The target is a DinB family protein from Flavobacterium, and the binder is a nanobody of 122 residues; each chain is numbered sequentially from its first residue as shown.

Target: MNRQGAVGALLDIYEQTISDLKNVIKDISDNDLTKILDKKTTNEDCRSIQTILTHVVSSGYSYAISIHNYKENNVERPEKILRLTIAEYLNDLTDVFAFTENVFKEIKDDELEQPVNSLKMQTSWGQCYDIEQITEHAIVHILRHKRQIERMKRDKL

Starting binder: QVQLVETGGGLVQAGGSLRLSCAASGNISDFNRMGWYRQAPGKQRELVAAIFRRGETNYADSVQGRFTISRDNAKNAVYLQMNSLTPEDTAVYFCNARIFTFKTLPPFRDYWGQGTQVTVSS

In silico complex, binder last:
Amino acid sequence: MNRQGAVGALLDIYEQTISDLKNVIKDISDNDLTKILDKKTTNEDCRSIQTILTHVVSSGYSYAISIHNYKENNVERPEKILRLTIAEYLNDLTDVFAFTENVFKEIKDDELEQPVNSLKMQTSWGQCYDIEQITEHAIVHILRHKRQIERMKRDKL
Amino acid sequence: QVQLVETGGGLVQAGGSLRLSCAASGNISDFNRMGWYRQAPGKQRELVAAIFRRGETNYADSVQGRFTISRDNAKNAVYLQMNSLTPEDTAVYFCNARIFTFKTLPPFRDYWGQGTQVTVSS
């Protein structure tokens, strides 16, 4: 179902991107989930499908919470959780989108863009974003890691 | 405060079926998701099935095609139909519900039932 407005369009794209990632991982065995597939990386989050998915879920909460705190303050990102099953990550991906959707219930289309840099949110990772920019970042972040997992499936599994 | 009460557990022979029910004291349409977990002796609790507010379902690989989760908002209950049972399905089955809240970390509150025993004999 297509949502309305600019917020609706972002949420529809985000939802589809989440769905696409879920489709990529649904046939991965729980045994393959935890295999260390990139021993050469210095990035702990990219060593296995497990750590990549934990990073994607945790980052998704961070993006949504940044938007929430921009308006209301006082919510912290949940602790990272390493899951032992693909089914749990499928739940986590659905949960983080549902949480993101809930955060956007209070966001109107005219709140997406902030042209004045000093009024943008300052993220914990050093970027300065309005709501539209952090949402676009969230979507692309999933796409980058989906591509990474697809490569691992082809080359290492 | 939400209370979840499971019923429908018991002893069944391999190949048989059981239907678990989870009655909730709160309005289940308010939950982000409900689901079933199970725990065999000496093992960690594991996800069995989940159903989300909009009706999407998700299943553990070990039960896919054999188990079906469903929801009845009018009866304020969630069900797990378990078919083609094997001894490996023997466990205590717990109903779970999750609701969004900005007052906790993580930003969810989980509620759990007391559990119902399912025993599958060979």

Every structure and every verdict on binding below is computed rather than measured, so whether any of these designs really binds is unknown.

Trial 1 starts from this binder, the first running best, and makes three replacements in the third binding loop (CDR3): p.Phe100Ile, p.Thr101Ser and p.Phe102Leu. After them, the predicted affinity for the target is higher. Phe100 rests against the target's Ala98 and Phe99, and Ile100 against Asp95 and Phe99. Phe102 reaches the target's His68, Val75, Phe99 and Val103; Leu102 gives up Val75 and gains Asn102. Residue 101 goes from no lasting contact to a light touch on Phe99. Smaller greasy side chains may fit this helix surface more neatly, though the three replacements are not separated. All three are carried forward.

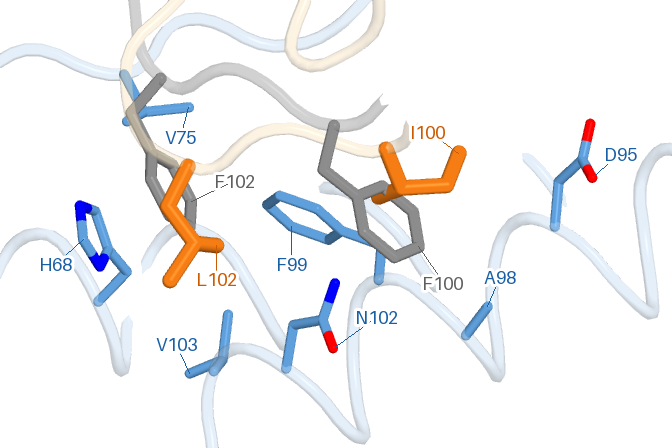
Close-up of p.Phe100Ile and p.Phe102Leu, with the old side chains gray, the new ones orange and the target's residues, including His68, Asp95, Phe99 and Val103, blue. Dashes in these pictures mark polar contacts in a single prediction; the text counts only contacts that most of the models share.

Trial 2 combines p.Phe52Val and p.Glu56Gln, both in the second loop (CDR2), with p.Arg98Asn at the start of CDR3. Given these replacements, the model would expect binding that is greatly diminished. Phe52 lies across the target's Asn91 and Thr94, while Val52 keeps only Thr94. Glu56 has a salt bridge with Lys22 and Arg98 one with Asp95; Gln56 and Asn98 keep just hydrogen bonds to those residues. The likely cost is two charge pairs and an aromatic surface lost together. The running best stands.

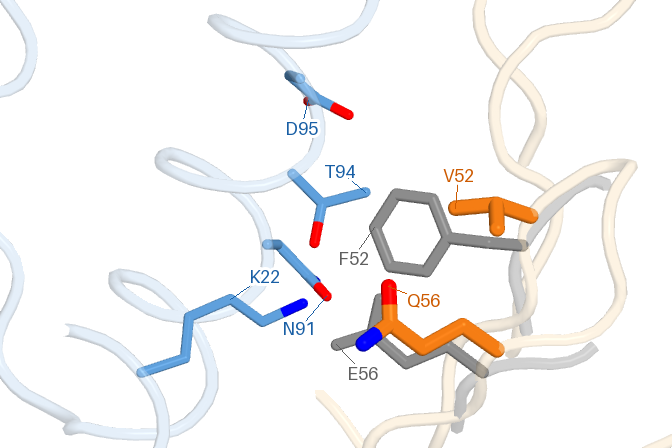
Close-up of p.Phe52Val and p.Glu56Gln beside the target's Lys22, Asn91, Thr94 and Asp95.

Trial 3 pairs p.Ile99Arg with p.Arg109Leu, at two CDR3 positions. As long as both are included, the binder is predicted to track the running best closely. Neither position has a lasting contact with the target before or after, which probably explains the small effect. Nearby, Leu102 loses the target's Asn102 and Val103, while Ile100 gains Asn102 and Phe108 gains Tyr61. The replacements are not kept.

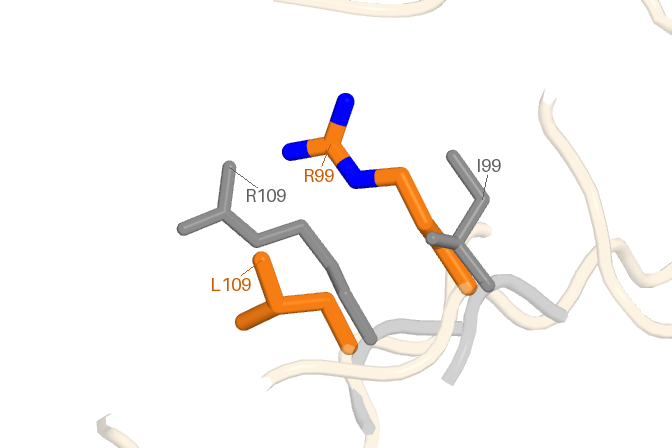
Close-up of p.Ile99Arg and p.Arg109Leu, with no target residue close enough to be drawn.

Trial 4 makes p.Glu56Tyr in CDR2 and p.Ile100Phe in CDR3. Relative to the running best, the pair is predicted to bind about the same. Glu56 holds the target's Lys22 by a salt bridge and Thr94 by a hydrogen bond; Tyr56 lies against both residues instead. Phe100 keeps Asp95 and Phe99 and adds Ala98. Broad aromatic contact may be making up for the lost charge pair. The running best keeps Glu56 and Ile100.

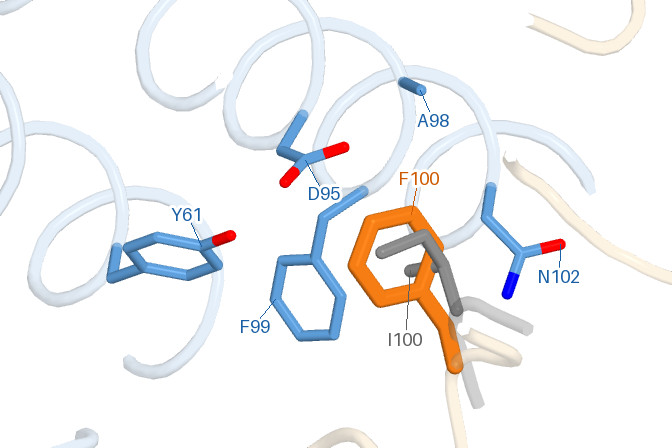
Close-up of p.Ile100Phe beside the target's Tyr61, Asp95, Ala98, Phe99 and Asn102.

Trial 5 makes p.Arg33Leu in the first loop (CDR1) and p.Arg98Ser in CDR3. After these replacements, the predicted affinity for the target is much lower. Both arginines form salt bridges with the target's Asp95, and neither leucine nor serine can carry a matching charge. The model finds no reliable placement for the variant, so its new contacts cannot be read. Losing both positive partners of Asp95 at once is a plausible cause. The running best is unchanged.

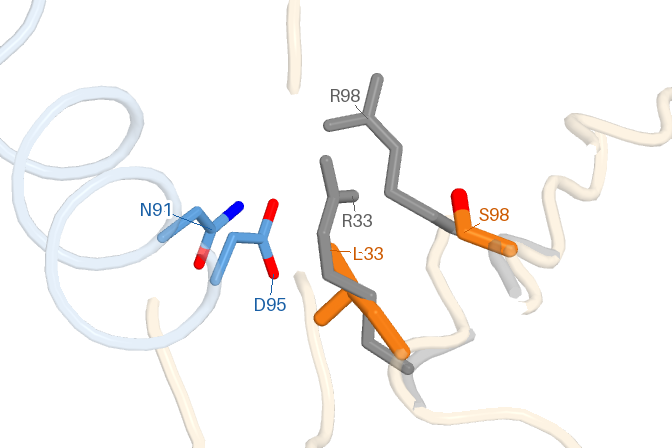
Close-up of p.Arg33Leu and p.Arg98Ser, the variant laid onto the earlier design's pose, near the target's Asn91 and Asp95.

Trial 6 joins p.Arg33Leu in CDR1 to p.Phe52Ser, p.Arg54Asn and p.Glu56Tyr in CDR2. Given these four, the model would expect binding that is greatly diminished. In the running best, Arg33 pairs with the target's Asp95, Arg54 with Glu15 and Glu101, and Glu56 with Lys22, while Phe52 covers Asn91 and Thr94. The variant has no dependable pose. Three charged groups and an aromatic ring go at once, probably too much to lose together, and no single replacement can be blamed. None is adopted.

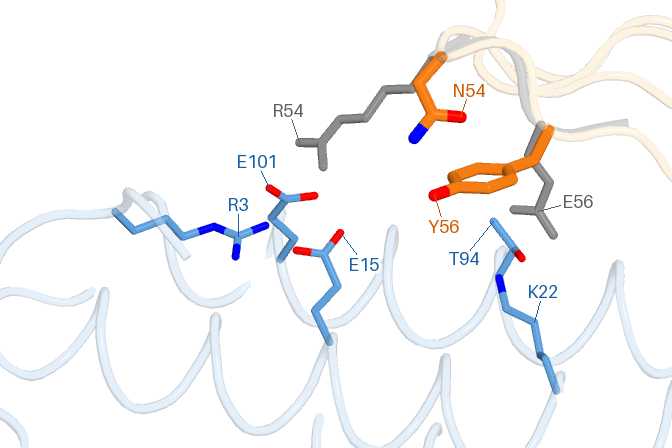
Close-up of p.Arg54Asn and p.Glu56Tyr, the variant laid onto the earlier design's pose, near the target's Arg3, Glu15, Lys22, Thr94 and Glu101.

Trial 7 makes p.Arg33Asn, p.Glu56Gln, p.Ile100Val and p.Ser101Trp. As long as these are included, the binder is predicted to underperform the running best by a wide margin. Asn33 keeps a hydrogen bond to the target's Asp95 but not the salt bridge, and Gln56 loses its hold on Lys22 and Thr94. Val100 retains Phe99 but not Asp95, and Trp101, for all its size, finds no lasting partner. The weakened polar contacts are a likely part of the cause. The running best stays in place.

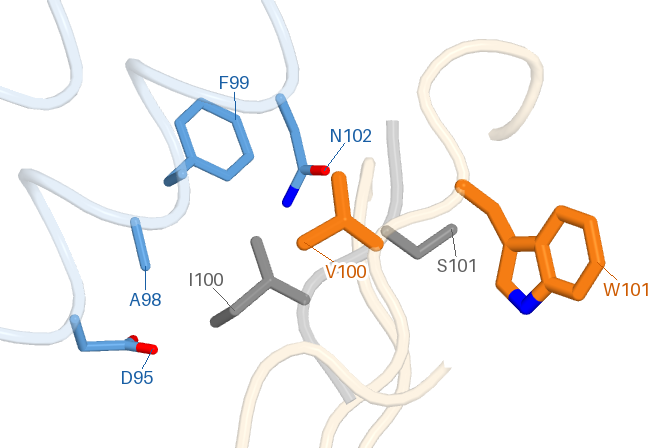
Close-up of p.Ile100Val and p.Ser101Trp beside the target's Asp95, Ala98, Phe99 and Asn102.

Trial 8 makes p.Arg33Lys in CDR1 and p.Ile100Val, p.Leu105Phe and p.Phe108Trp in CDR3. Relative to the running best, this set is predicted to bind much worse. Yet Lys33 keeps the salt bridge with the target's Asp95, Val100 touches Phe99 and Asn102, Phe105 keeps Glu76 but not Val75, and Trp108 adds Tyr61 to Pro78. Elsewhere, the binder's Asn58 loses its hydrogen bond to Asn91. These contacts do not account for so large a drop. The running best remains.

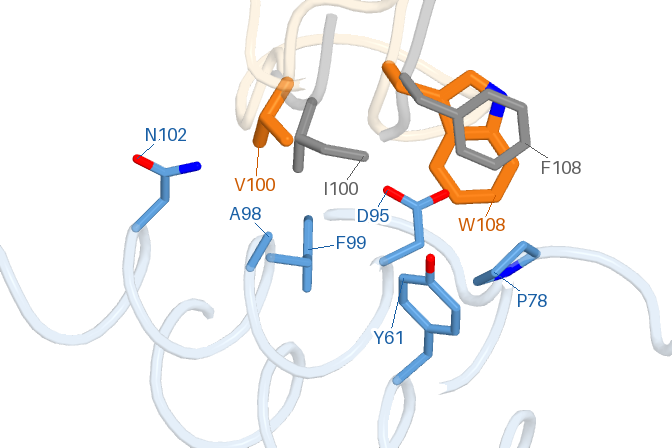
Close-up of p.Ile100Val and p.Phe108Trp beside the target's Tyr61, Pro78, Asp95, Ala98, Phe99 and Asn102.

Trial 9 makes p.Asn32Trp in CDR1 with p.Arg54His and p.Glu56Gln in CDR2. After these replacements, the predicted affinity for the target is much lower. Asn32 only grazes the target's Ala98, whereas Arg54 pairs with Glu15 and Glu101, and Glu56 with Lys22. No trustworthy pose emerges for the variant. Histidine is a weaker positive partner than arginine, and glutamine has no charge, so fading charge pairs may contribute, as may tryptophan's bulk. The running best is kept.

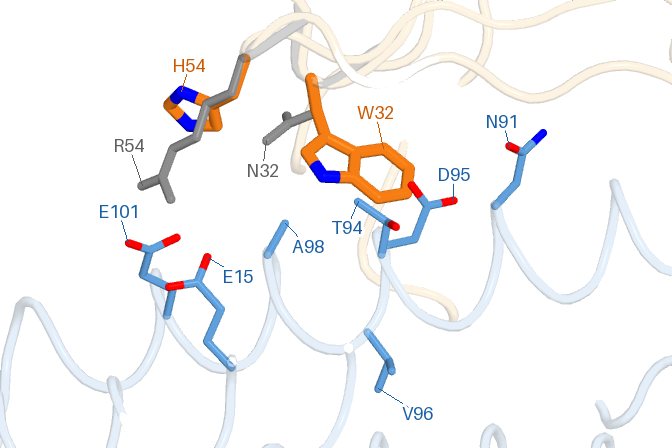
Close-up of p.Asn32Trp and p.Arg54His, the variant laid onto the earlier design's pose, near the target's Glu15, Asp95, Ala98 and Glu101.

Trial 10 makes p.Asn32Val in CDR1, p.Ala50Phe in CDR2 and p.Leu102Phe in CDR3. Given these replacements, the model would expect binding that is greatly diminished. Asn32 and Ala50 have only slight contact with the target's Ala98 and Asn91, while Leu102 sits among His68, Phe99, Asn102 and Val103. The variant's placement is unreliable. Phenylalanine is far larger than alanine, so crowding at position 50 is one possible reason, but the trial does not isolate it. The running best does not change.

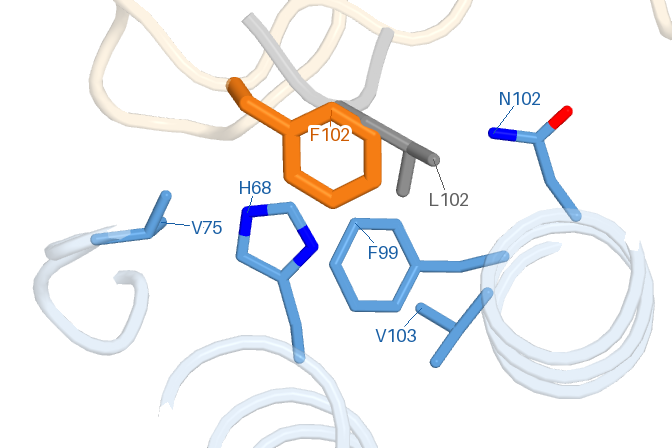
Close-up of p.Leu102Phe beside the target's His68, Val75, Phe99, Asn102 and Val103.

Trial 11 makes p.Asn32Leu in CDR1, p.Thr57Ile in CDR2, and p.Lys103Arg and p.Thr104Gly in CDR3. As long as these are included, the binder is predicted to outbind the running best. Where Asn32 merely brushes the target's Ala98, Leu32 lies against both Ala98 and Asp95. Ile57 makes no lasting contact, and Arg103 and Gly104 only skim the target's loop around Val75. The added greasy contact from Leu32 is a reasonable candidate for the gain, though not an isolated one. All four move into the running best.

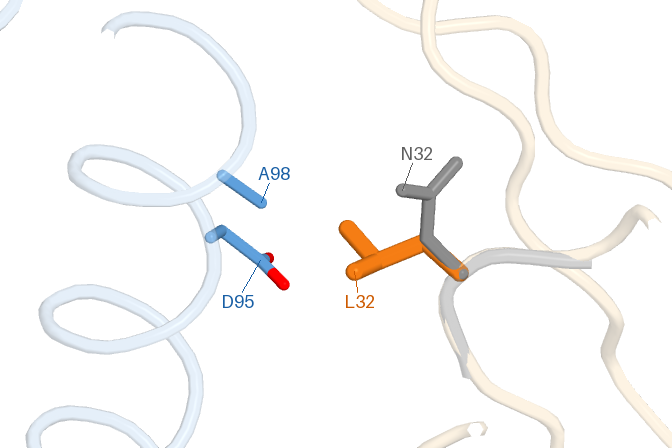
Close-up of p.Asn32Leu beside the target's Asp95 and Ala98.

Trial 12 makes p.Arg103Lys, which restores the starting residue, and p.Leu105Lys, both in CDR3. Relative to the running best, the pair is predicted to bind better. Arg103 has only a faint touch on the target's Val75, and Lys103 has none that lasts. Leu105 rests against Val75 and Glu76, while Lys105 has no lasting contact; the binder's Pro106 gains Val75. The contacts do not explain the predicted improvement. Both lysines are carried forward.

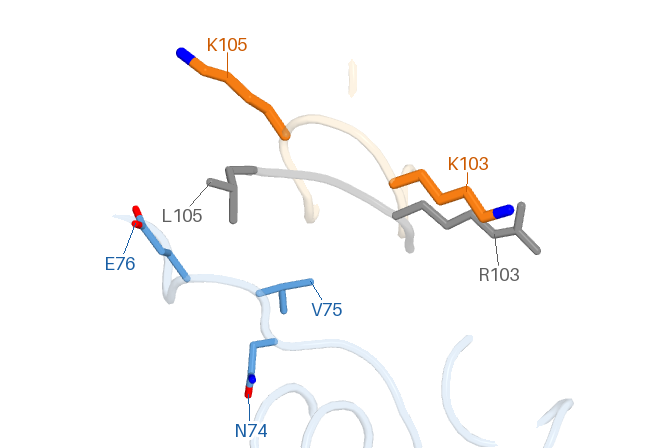
Close-up of p.Arg103Lys and p.Leu105Lys beside the target's Asn74, Val75 and Glu76.

Trial 13 makes p.Leu32His in CDR1, p.Tyr59His in CDR2, and p.Leu102Gln and p.Phe108Arg in CDR3. After these replacements, the predicted affinity for the target is lower. His32 gains a hydrogen bond to the target's Asp95 but gives up Ala98. Residue 59 just touches Ala87 either way, and Gln102 still covers His68 and Phe99. Phe108 lies against Tyr61, Asp95 and Phe99; Arg108 only skims Pro78 and Ile81. Trading that aromatic contact for a charged chain is a likely part of the loss. The running best holds.

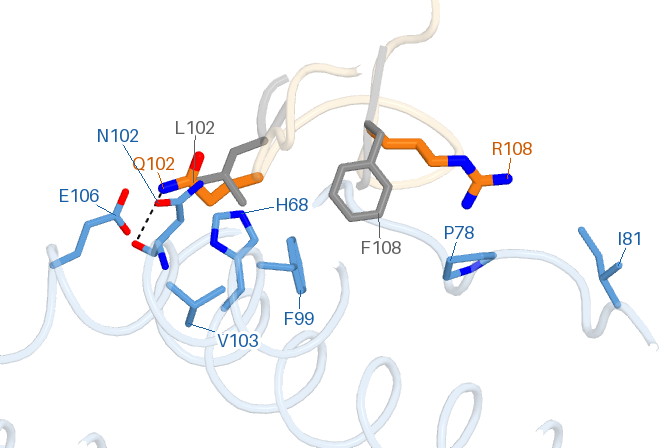
Close-up of p.Leu102Gln and p.Phe108Arg beside target residues including His68, Pro78, Ile81, Phe99 and Asn102.

Trial 14 makes p.Phe52Tyr and p.Glu56Tyr, both in CDR2. Given this pair, the model would expect binding that is greatly diminished. Tyr52 swaps the target's Asn91 for Asp95 and Ala98 and even gains a hydrogen bond to Asp95. Tyr56 keeps Thr94 but loses the salt bridge with Lys22, and the binder's Leu47 and Asn58 shift their contacts nearby. The lost charge pair may matter, but it hardly explains so large a fall. The running best keeps Phe52 and Glu56.

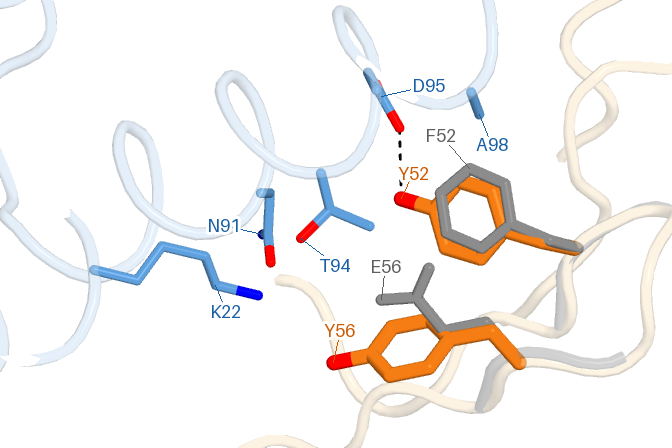
Close-up of p.Phe52Tyr and p.Glu56Tyr, the old binder laid onto the new pose, near the target's Lys22, Asn91, Thr94, Asp95 and Ala98.

Trial 15 makes p.Glu56Tyr in CDR2 and p.Arg98Leu in CDR3. As long as both are included, the binder is predicted to underperform the running best. Tyr56 lies against the target's Lys22 and Thr94 without the salt bridge. Arg98 pairs with Asp95, but Leu98 only grazes it. An uncharged, greasy side chain is a poor match for an acid, which probably contributes. Neither replacement is retained.

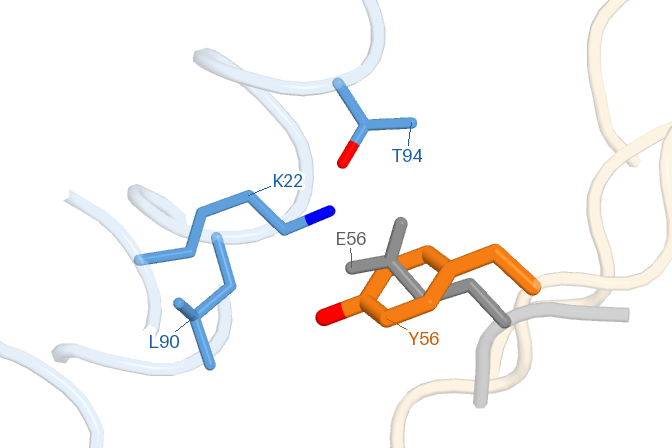
Close-up of p.Glu56Tyr beside the target's Lys22, Leu90 and Thr94.

Trial 16 makes p.Arg33Ser in CDR1 and p.Arg109Leu in CDR3. Relative to the running best, the pair is predicted to bind about the same. Arg33 has a salt bridge with the target's Asp95, and Ser33 has no lasting contact; residue 109 has none in either form. Arg98 still pairs with Asp95, which may be why losing Arg33 costs so little here. The running best stays as it is.

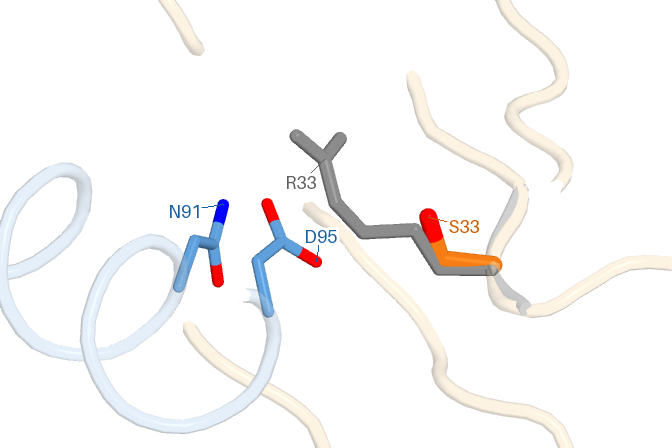
Close-up of p.Arg33Ser beside the target's Asn91 and Asp95.

Trial 17 makes p.Arg33Lys in CDR1, p.Glu56Gly in CDR2, and p.Ser101Gly and p.Leu102Gly in CDR3. After these replacements, the predicted affinity for the target is much lower. Glu56 pairs with the target's Lys22, and Leu102 covers His68 and Phe99; glycine has no side chain to do either. The variant has no pose worth reading contacts from. Those two losses are a plausible cause, though the four replacements are not separated. The running best is untouched.

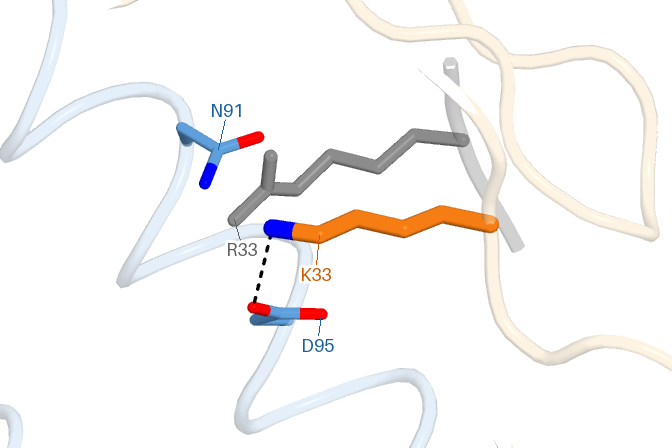
Close-up of p.Arg33Lys beside the target's Asn91 and Asp95.

Trial 18 makes p.Arg54Gly and p.Ile57Thr in CDR2, and p.Ser101Thr and p.Phe108Tyr in CDR3. Given these replacements, the model would expect binding that is essentially unaltered. Gly54 loses the salt bridges with the target's Glu15 and Glu101, but also removes a positive charge from near the target's Arg3, which may offset the cost. Residue 57 touches nothing lasting, and Thr101 grazes Phe99 as Ser101 does. Tyr108 lies against Pro78 instead of Tyr61, Asp95 and Phe99. The running best is not replaced.

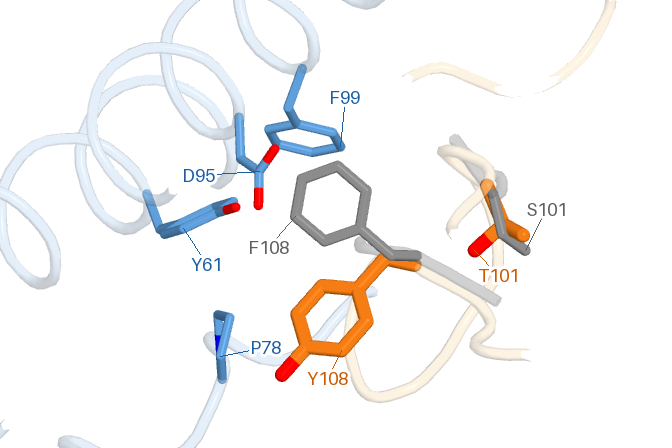
Close-up of p.Ser101Thr and p.Phe108Tyr beside the target's Tyr61, Pro78, Asp95 and Phe99.

The overall best is therefore the design from trial 12, predicted to bind far better than the starting binder. It differs from it by p.Asn32Leu, p.Thr57Ile, p.Phe100Ile, p.Thr101Ser, p.Phe102Leu, p.Thr104Gly and p.Leu105Lys.

Final binder: QVQLVETGGGLVQAGGSLRLSCAASGNISDFLRMGWYRQAPGKQRELVAAIFRRGEINYADSVQGRFTISRDNAKNAVYLQMNSLTPEDTAVYFCNARIISLKGKPPFRDYWGQGTQVTVSS

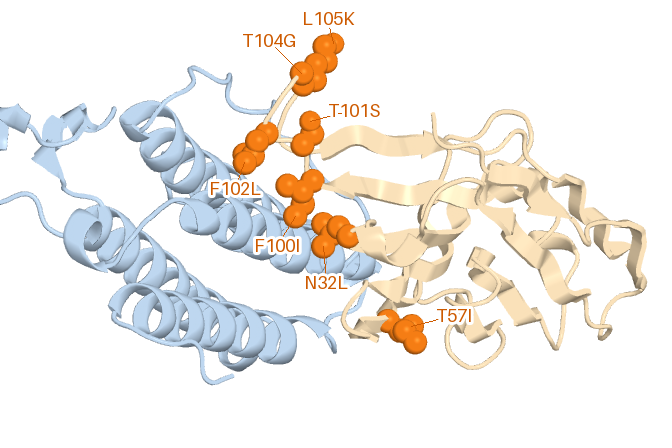
The whole final complex, with the target pale blue, the binder pale orange and the side chains that differ from the start shown as orange spheres.

Taken together, the predictions favor a binder that meets the target's Asp95 with positive charge and its neighbors Ala98 and Phe99 with compact, greasy side chains. Arg98 is the charge to keep: every set that replaces it is predicted to bind worse. Arg33 makes the same pairing but looks more expendable, since serine there, alongside p.Arg109Leu, is predicted to cost little; its other substitutes appear only in much weaker sets. In CDR2, Phe52 belongs over Asn91 and Thr94, and all three substitutes tried, even tyrosine, come with large predicted losses, though always in company. Glu56 suits Lys22; glutamine and glycine appear only in much weaker sets, while tyrosine is tolerated once. Arg54 may be dispensable. Leucine is the best-supported choice at positions 32 and 102, isoleucine or phenylalanine serves at 100, and an aromatic residue is the safer choice at 108, where arginine accompanies a predicted loss. Positions 99 and 109, away from the target, seem free to vary. What to avoid is stripping several charged contacts at once, or trusting added bulk or an extra hydrogen bond to make up for a lost one.